Designing a minibinder for lipooligosaccharide biosynthesis protein lex-1

The target is lipooligosaccharide biosynthesis protein lex-1, from Pasteurellaceae.

Target sequence: MNNYVISLTSAQERRKHIEAEFGKQNIPFQFFDAITPDLIKEKAKAFNIDISNTNLTKGEIACALSHIALWHLAKQQNLDYICIFEDDIYLGNNAFELLKTNYIPENTHIVKLETLPFDRINRFNKTEKYILNRRLFKLNSRHVGTAGYILTNKGAEFLINILKTLNIPIDDLILMNI

Starting binder: MKKKPKIYVIVPKGKFNEEDVAVISKEAYEAIKKEMKKGGGKKYLSKKAQKRLAKKFRKIYRKRYRRR

Predicted complex (target, then binder):
Amino acid sequence: MNNYVISLTSAQERRKHIEAEFGKQNIPFQFFDAITPDLIKEKAKAFNIDISNTNLTKGEIACALSHIALWHLAKQQNLDYICIFEDDIYLGNNAFELLKTNYIPENTHIVKLETLPFDRINRFNKTEKYILNRRLFKLNSRHVGTAGYILTNKGAEFLINILKTLNIPIDDLILMNI
Amino acid sequence: MKKKPKIYVIVPKGKFNEEDVAVISKEAYEAIKKEMKKGGGKKYLSKKAQKRLAKKFRKIYRKRYRRR
């Protein structure tokens, strides 16, 4: 798995935390130097993203552009899989097994790794697979959060092709296209 | 015919347990712990607590990457 953690170069405490959190489970990763708010116009133009009519803060735009930059990186490097994390996170038990690709169904675009207790799992959703003490579900309704997700090369291509404006938070943009 | 994306999610096998998620944000983790304390140490969140968390998490995720 190609693991990238989005973190500011200045975020020394968060970077130390990520090194400790991933180190406990022997998960190899790289930092992605997060796009700063002062670069949002330059980066949005480089990625062909329209930010001219948005209610998002500069920080929200910079966060979204950091995710978009990694989607482009996955395409440019022809990665079969990329896993994208934010830097202010905890990993669950045995997370290294969930970062392997052997359980991912064919033709998958995205595997969302963050789960919250209020996320609606429709009772009609079938378990696609059991993995350790977890279940893999096909997502049929919007869930929130981009603290961690796996993106296939097909998924990166899909997201790059549909996202042309930043009018709502990046997690809403990713997950509303279900 | 326009193809739909295939999106999957990993969830705890049973009732929600923050140790059985794959990843969780620190803010979400601490908000959940705070609501569990309000419930008098109950193992599971009430529907009211879940509604409060849903509103709180929309604010948390709107505060994207804070720059200092």

All structures and binding outcomes here are computed predictions, not measurements.

1. In the binder's first strand, V9 rests against target K112 and L139 and pairs its backbone with F137. Is V to T at position 9 harmful or helpful? Prediction: Neither, apparently. Threonine, similar in shape, keeps the pairing and hydrogen-bonds to the target's K112 backbone, which may offset burying a polar group. Valine stays.

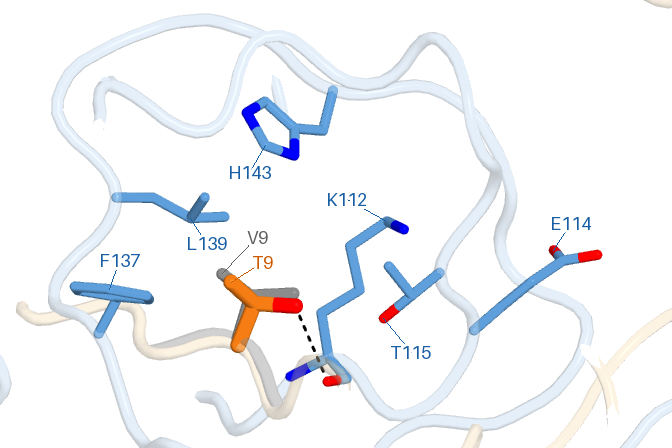
V to T at position 9 near target K112, F137 and L139, with the old side chain gray, the new one orange and the target blue. Throughout, dashed lines are the polar contacts of just the one model drawn; a bond that most other predictions lack is treated as absent in the text.

2. Binder K6 touches target N107 and makes backbone hydrogen bonds with H109 and I110. How does K to L at position 6 compare with the working design? Prediction: It matches it closely. Leucine adds contact with target T108 and K138, but the unchanged backbone bonds probably matter more. Lysine stays.

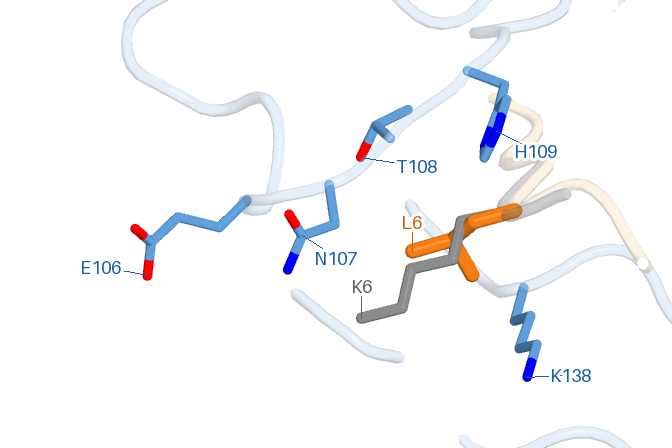
K to L at position 6, beside target N107, T108 and K138.

3. L53, in the binder's second helix, grazes target P117 and F118. Could L to I at position 53 strengthen binding? Prediction: No, binding likely stays level. Isoleucine only brushes target F118, so little seems at stake. The mutation is dropped.

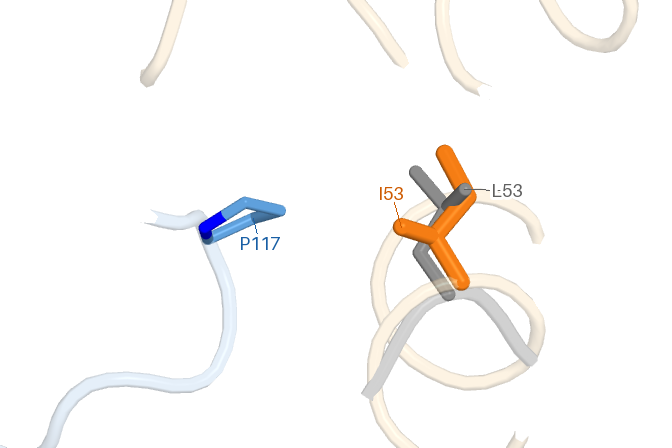
L to I at position 53, near target P117.

4. R66, in the same helix, has no lasting contact with the target. Does binding survive R to K at position 66 intact? Prediction: Yes, intact. Lysine keeps the charge and likewise finds no partner. Arginine stays.

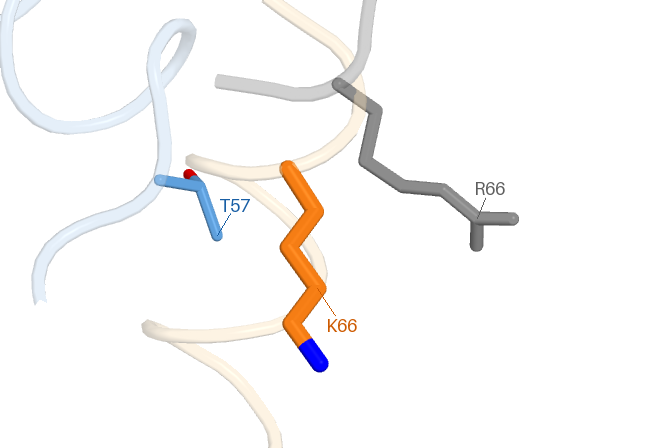
R to K at position 66, near target T57.

5. S25, in the binder's second strand, has a backbone hydrogen bond to target E114. Is S to P at position 25 harmful or helpful? Prediction: Helpful, apparently. Proline gives up that bond and lies against E114, while binder Y65 gains contacts with target E86 and the T146 backbone. The rigid ring may steady the chain just before the first helix. P25 joins the working design.

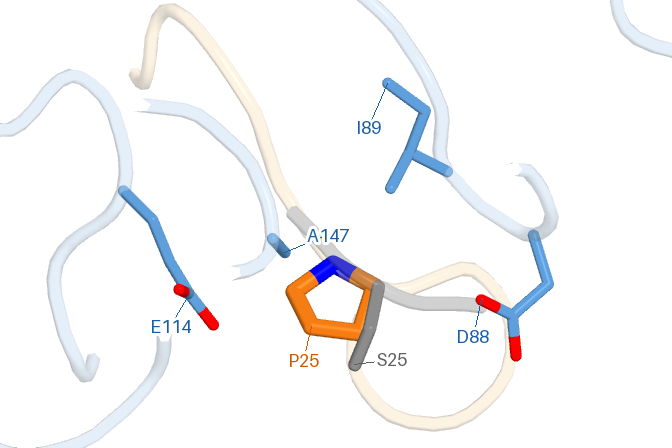
S to P at position 25, among target D88, I89, E114 and A147.

6. Binder V23 nestles among target F85, I89, L113, E114, A147 and G148, and binder Y29 leans on target Y90. How does the working design compare with one carrying V to R at position 23 and Y to I at position 29? Prediction: The new design falls far short. The binder shifts, R23 leaves the pocket for target Y90, and I29 has no steady contact. Backbone pairing of binder A22 with target G92 and binder K26 with target D88 is lost. A long, charged side chain probably cannot fit this largely nonpolar pocket, though the lost tyrosine may share the blame. Both mutations are dropped.

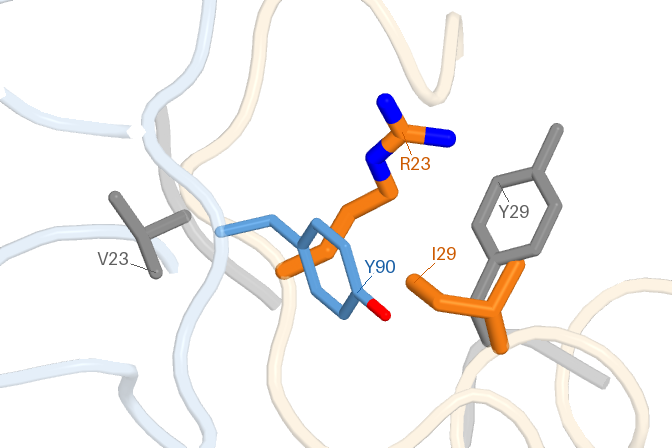
V to R at position 23 and Y to I at position 29, with target Y90.

7. Binder K6 touches target N107, and binder V9 touches target K112, F137 and L139. Could K to R at position 6 with V to L at position 9 strengthen binding? Prediction: No, binding likely stays level. R6 reaches target T108 but sits near the like charge of K138. L9 trades target L139 for T115 and H143. Backbone pairing persists, perhaps explaining the tolerance. Neither is kept.

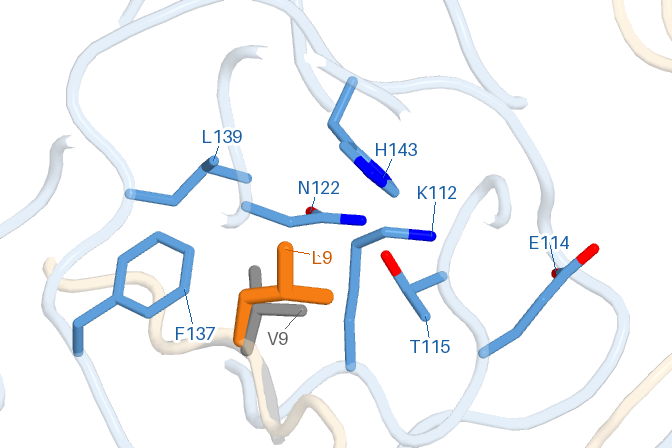
V to L at position 9, among target K112, T115, F137 and H143.

8. Binder Y8 lies among target P105, T108, E128, L136, F137 and K138, and binder loop residue E19 pairs with the target's N93 backbone. Does binding survive Y to F at position 8 and E to Q at position 19 intact? Prediction: Yes, intact. F8 keeps the same neighbors, suggesting the ring matters more than the hydroxyl. Q19 adds packing on target N93 and a backbone hydrogen bond to R134. Neither is kept.

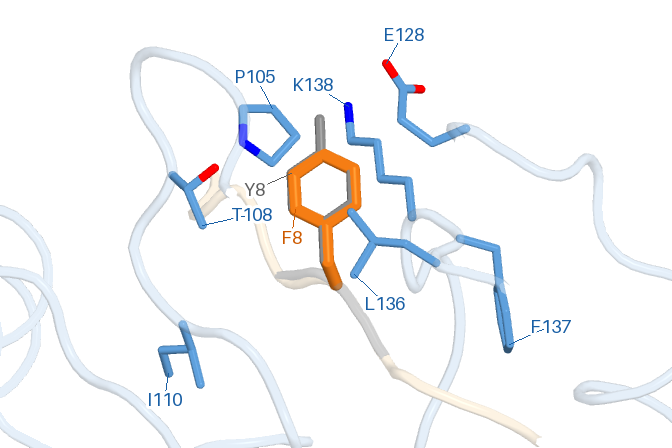
Y to F at position 8, among target P105, T108, E128 and L136.

9. Binder loop residue A22 pairs with target G92 and touches L113, while F57 in the binder's second helix covers target P117 and F118. Are A to P at position 22 and F to M at position 57 harmful or helpful? Prediction: Helpful together, apparently. P22 keeps its contacts and reaches target L98, and M57 settles on target L116 and P117. Proline may stiffen the loop while filling nonpolar space, and flexible methionine may fit more easily, but their effects cannot be separated. Both join the working design.

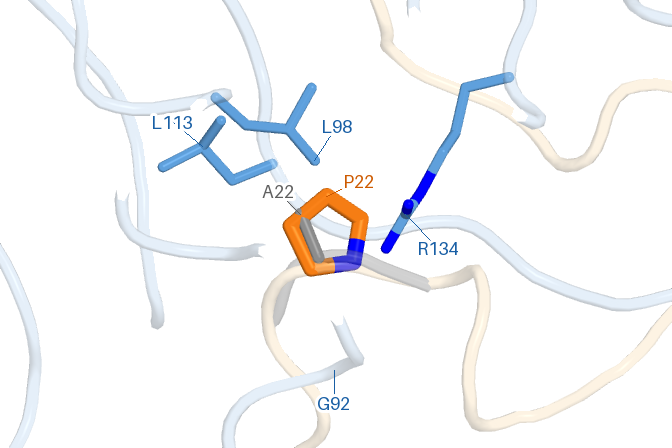
A to P at position 22, beside target G92, L98 and L113.

10. In the binder's loop, K13 touches target Y130 and N133 through R135, E18 grazes target G92, and D20 hydrogen-bonds to target N133. How do K to L at position 13, E to I at position 18 and D to G at position 20 compare with the working design? Prediction: They match it closely. L13 keeps most of lysine's packing, I18 finds no partner, and G20 loses target N133 but keeps a backbone bond to R134. These charges seem dispensable. None of the mutations is kept.

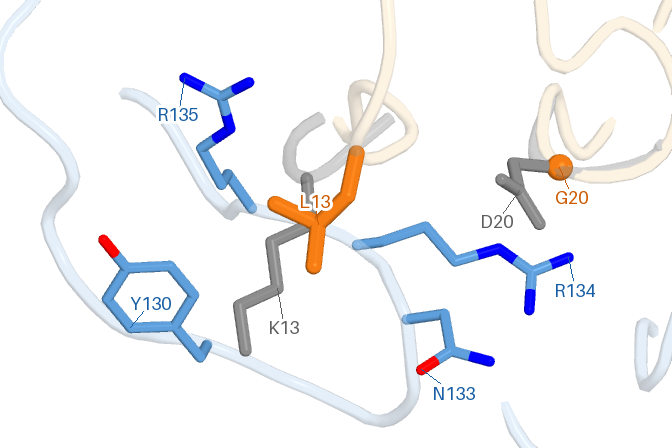
K to L at position 13 and D to G at position 20, near target Y130, N133, R134 and R135.

11. Binder V11 touches target T115, N122, R135 and F137, binder I24 pairs with target Y90, and binder Q50 touches target F118. Could V to T at position 11, I to L at position 24 and Q to E at position 50 strengthen binding? Prediction: No, binding likely stays level. T11 loses target T115 and N122, but both strands keep their pairing and E50 still meets F118, which may be enough. None is kept.

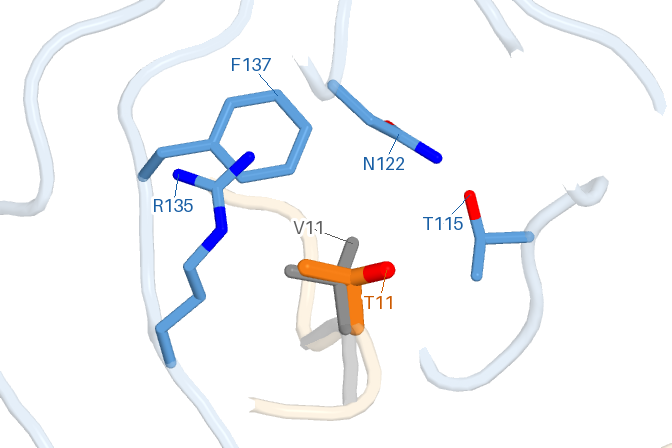
V to T at position 11, near target T115, N122, R135 and F137.

12. Binder V21 pairs with target G92 and touches T115, I32 in the binder's first helix has no steady contact, and binder Q50 touches target F118. Does binding survive V to A at position 21, I to A at position 32 and Q to E at position 50 intact? Prediction: Yes, and it improves. A21 keeps the pairing but loses T115, A32 stays clear of the target, and E50 retains F118. Elsewhere, binder Y8 gains a hydrogen bond to target E128, and binder V9 reaches target T115. The contacts do not clearly explain the gain, and no single mutation can be credited. All three join the working design.

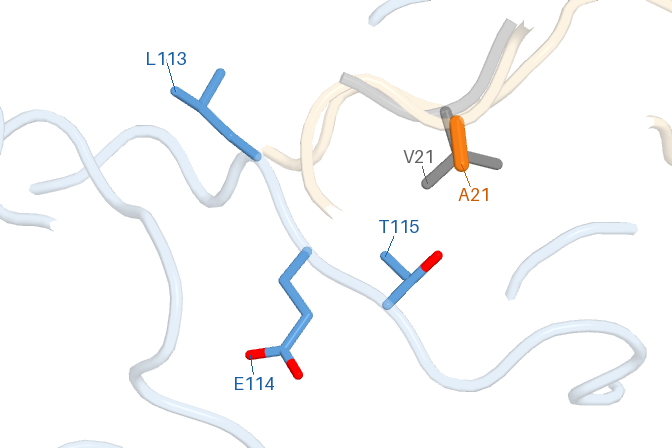
V to A at position 21, near target L113, E114 and T115.

13. K2, at the binder's N-terminus, has no stable target contact. Is K to Y at position 2 harmful or helpful? Prediction: Neither, apparently. Tyrosine lies on target F158, N161 and I162, but contacts from a presumably mobile tail may be worth little. Lysine stays.

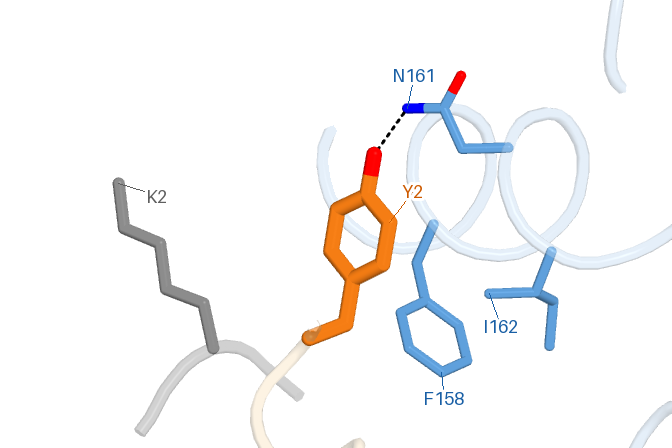
K to Y at position 2, beside target F158, N161 and I162.

14. Binder K6 still touches target N107 and pairs with H109 and I110. How does K to H at position 6 compare with the working design? Prediction: It is a close match. Histidine hydrogen-bonds to the target's N107 backbone and touches K138. As with leucine and arginine, the preserved pairing seems to be what counts. Lysine stays.

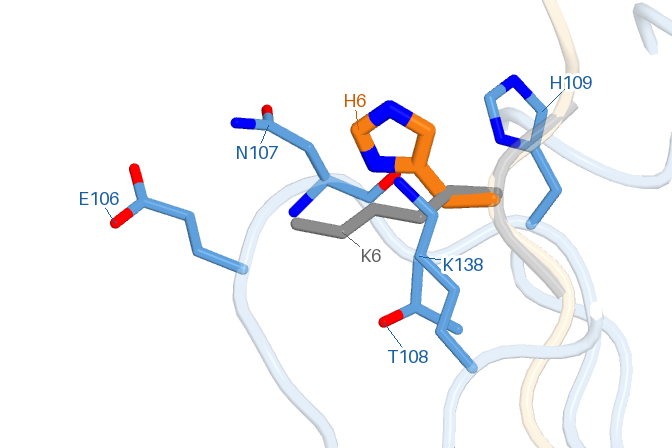
K to H at position 6, beside target N107, H109 and K138.

15. Binder V9 now touches target K112, T115, F137 and L139, and binder I24 pairs with and leans on target Y90. Could V to T at position 9 with I to L at position 24 strengthen binding? Prediction: No, binding likely stays level. T9 hydrogen-bonds to target T115 and the K112 backbone, while L24 moves its side chain toward target P117. The new contacts seem merely to replace the old. Neither is kept.

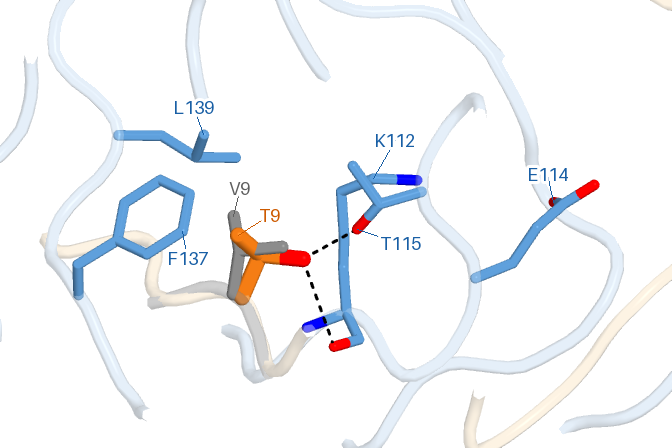
V to T at position 9, among target K112, T115, F137 and L139.

16. Binder I10 sits against target Y103, V111, R134 and L136, binder V11 against target T115, R135 and F137, and binder E19 pairs with target N93. Does binding survive I to V at position 10, V to L at position 11 and E to M at position 19 intact? Prediction: No, it weakens. V10 reaches target L98 but loses Y103, V111 and L136. L11 extends to target I121 and N122, and M19 keeps its pairing. An underfilled pocket at position 10 or crowding at 11 could be responsible, but neither is isolated. All three are dropped.

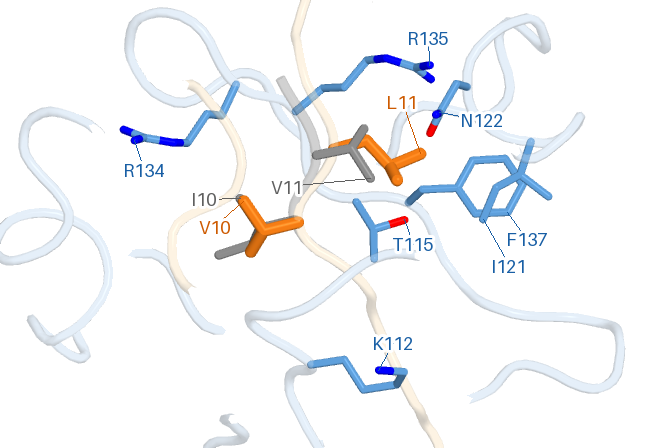
I to V at position 10 and V to L at position 11, near target K112, I121, N122, R134 and F137.

17. Binder I24 meets target Y90 through both backbone and side chain. Is I to V at position 24 harmful or helpful? Prediction: Neither, apparently. Valine loses the packing but keeps the pairing, which is probably this position's main job. Isoleucine stays.

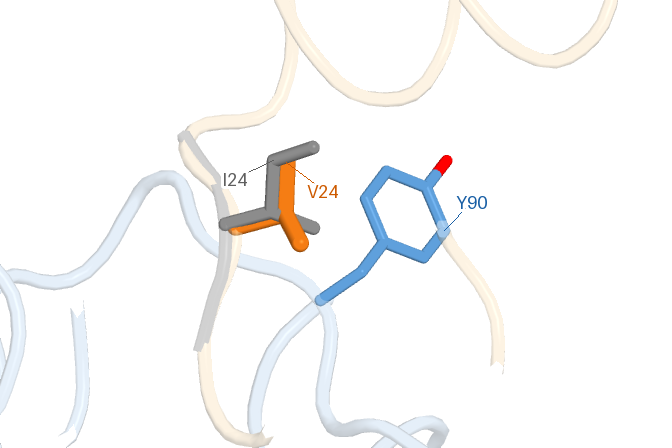
I to V at position 24, beside target Y90.

18. Binder I10 occupies the pocket lined by target Y103, V111, R134 and L136. How does I to W at position 10 compare with the working design? Prediction: They are about equal. Tryptophan hydrogen-bonds to target Y103 and spreads to L98, Y130, I131 and R135, but loses V111, while binder V9 loses target T115 and L139. The gains and losses may cancel. Isoleucine stays.

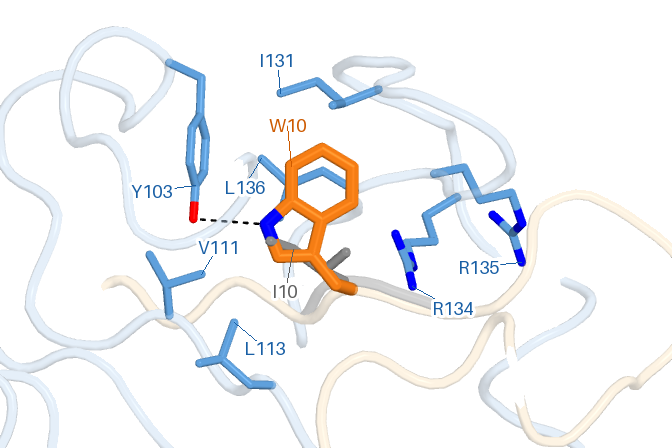
I to W at position 10, among target Y103, V111, I131, R134 and L136.

The best design overall is design 12, predicted to bind far better than the start, with a confidently modelled interface. It carries A21, P22, P25, A32, E50 and M57.

Final binder: MKKKPKIYVIVPKGKFNEEDAPVIPKEAYEAAKKEMKKGGGKKYLSKKAEKRLAKKMRKIYRKRYRRR

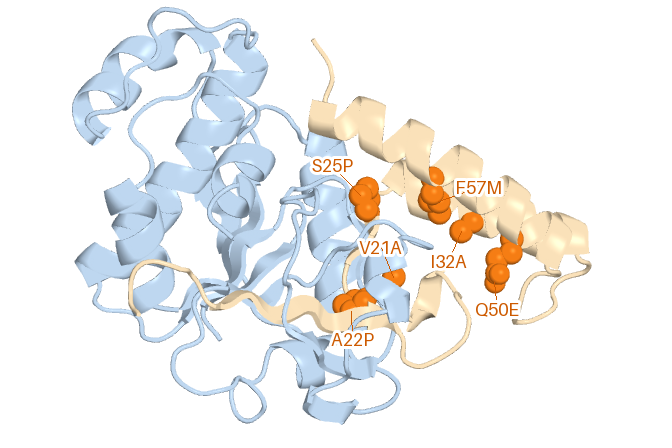
The final complex, with the target pale blue, the binder pale orange and the side chains that differ from the start as orange spheres.

What does this target want from a binder? The predictions favor backbone pairing, from binder positions 6 to 11 with target H109 to K112 and R135 to L139, and from positions 21 to 26 with target D88 to G92 and L113. Along these stretches they favor an aromatic ring at 8, a nonpolar residue of at least isoleucine's size at 10, and a compact hydrophobic one at 23. Proline is favored at 25, as is proline at 22 together with methionine at 57. The binder's second helix covers target P117 and F118, with Y61 and Y65 against target E114 and R64 forming salt bridges to target E86 and D88, though those three binder residues were never varied.

Binder positions 6, 9 and 24 tolerate the substitutions tried, and extra contacts alone bring no predicted gain at 2 or 10. The predictions argue most strongly against a long, charged residue at 23 combined with losing the ring at 29, and also against the combination of valine at 10, leucine at 11 and methionine at 19.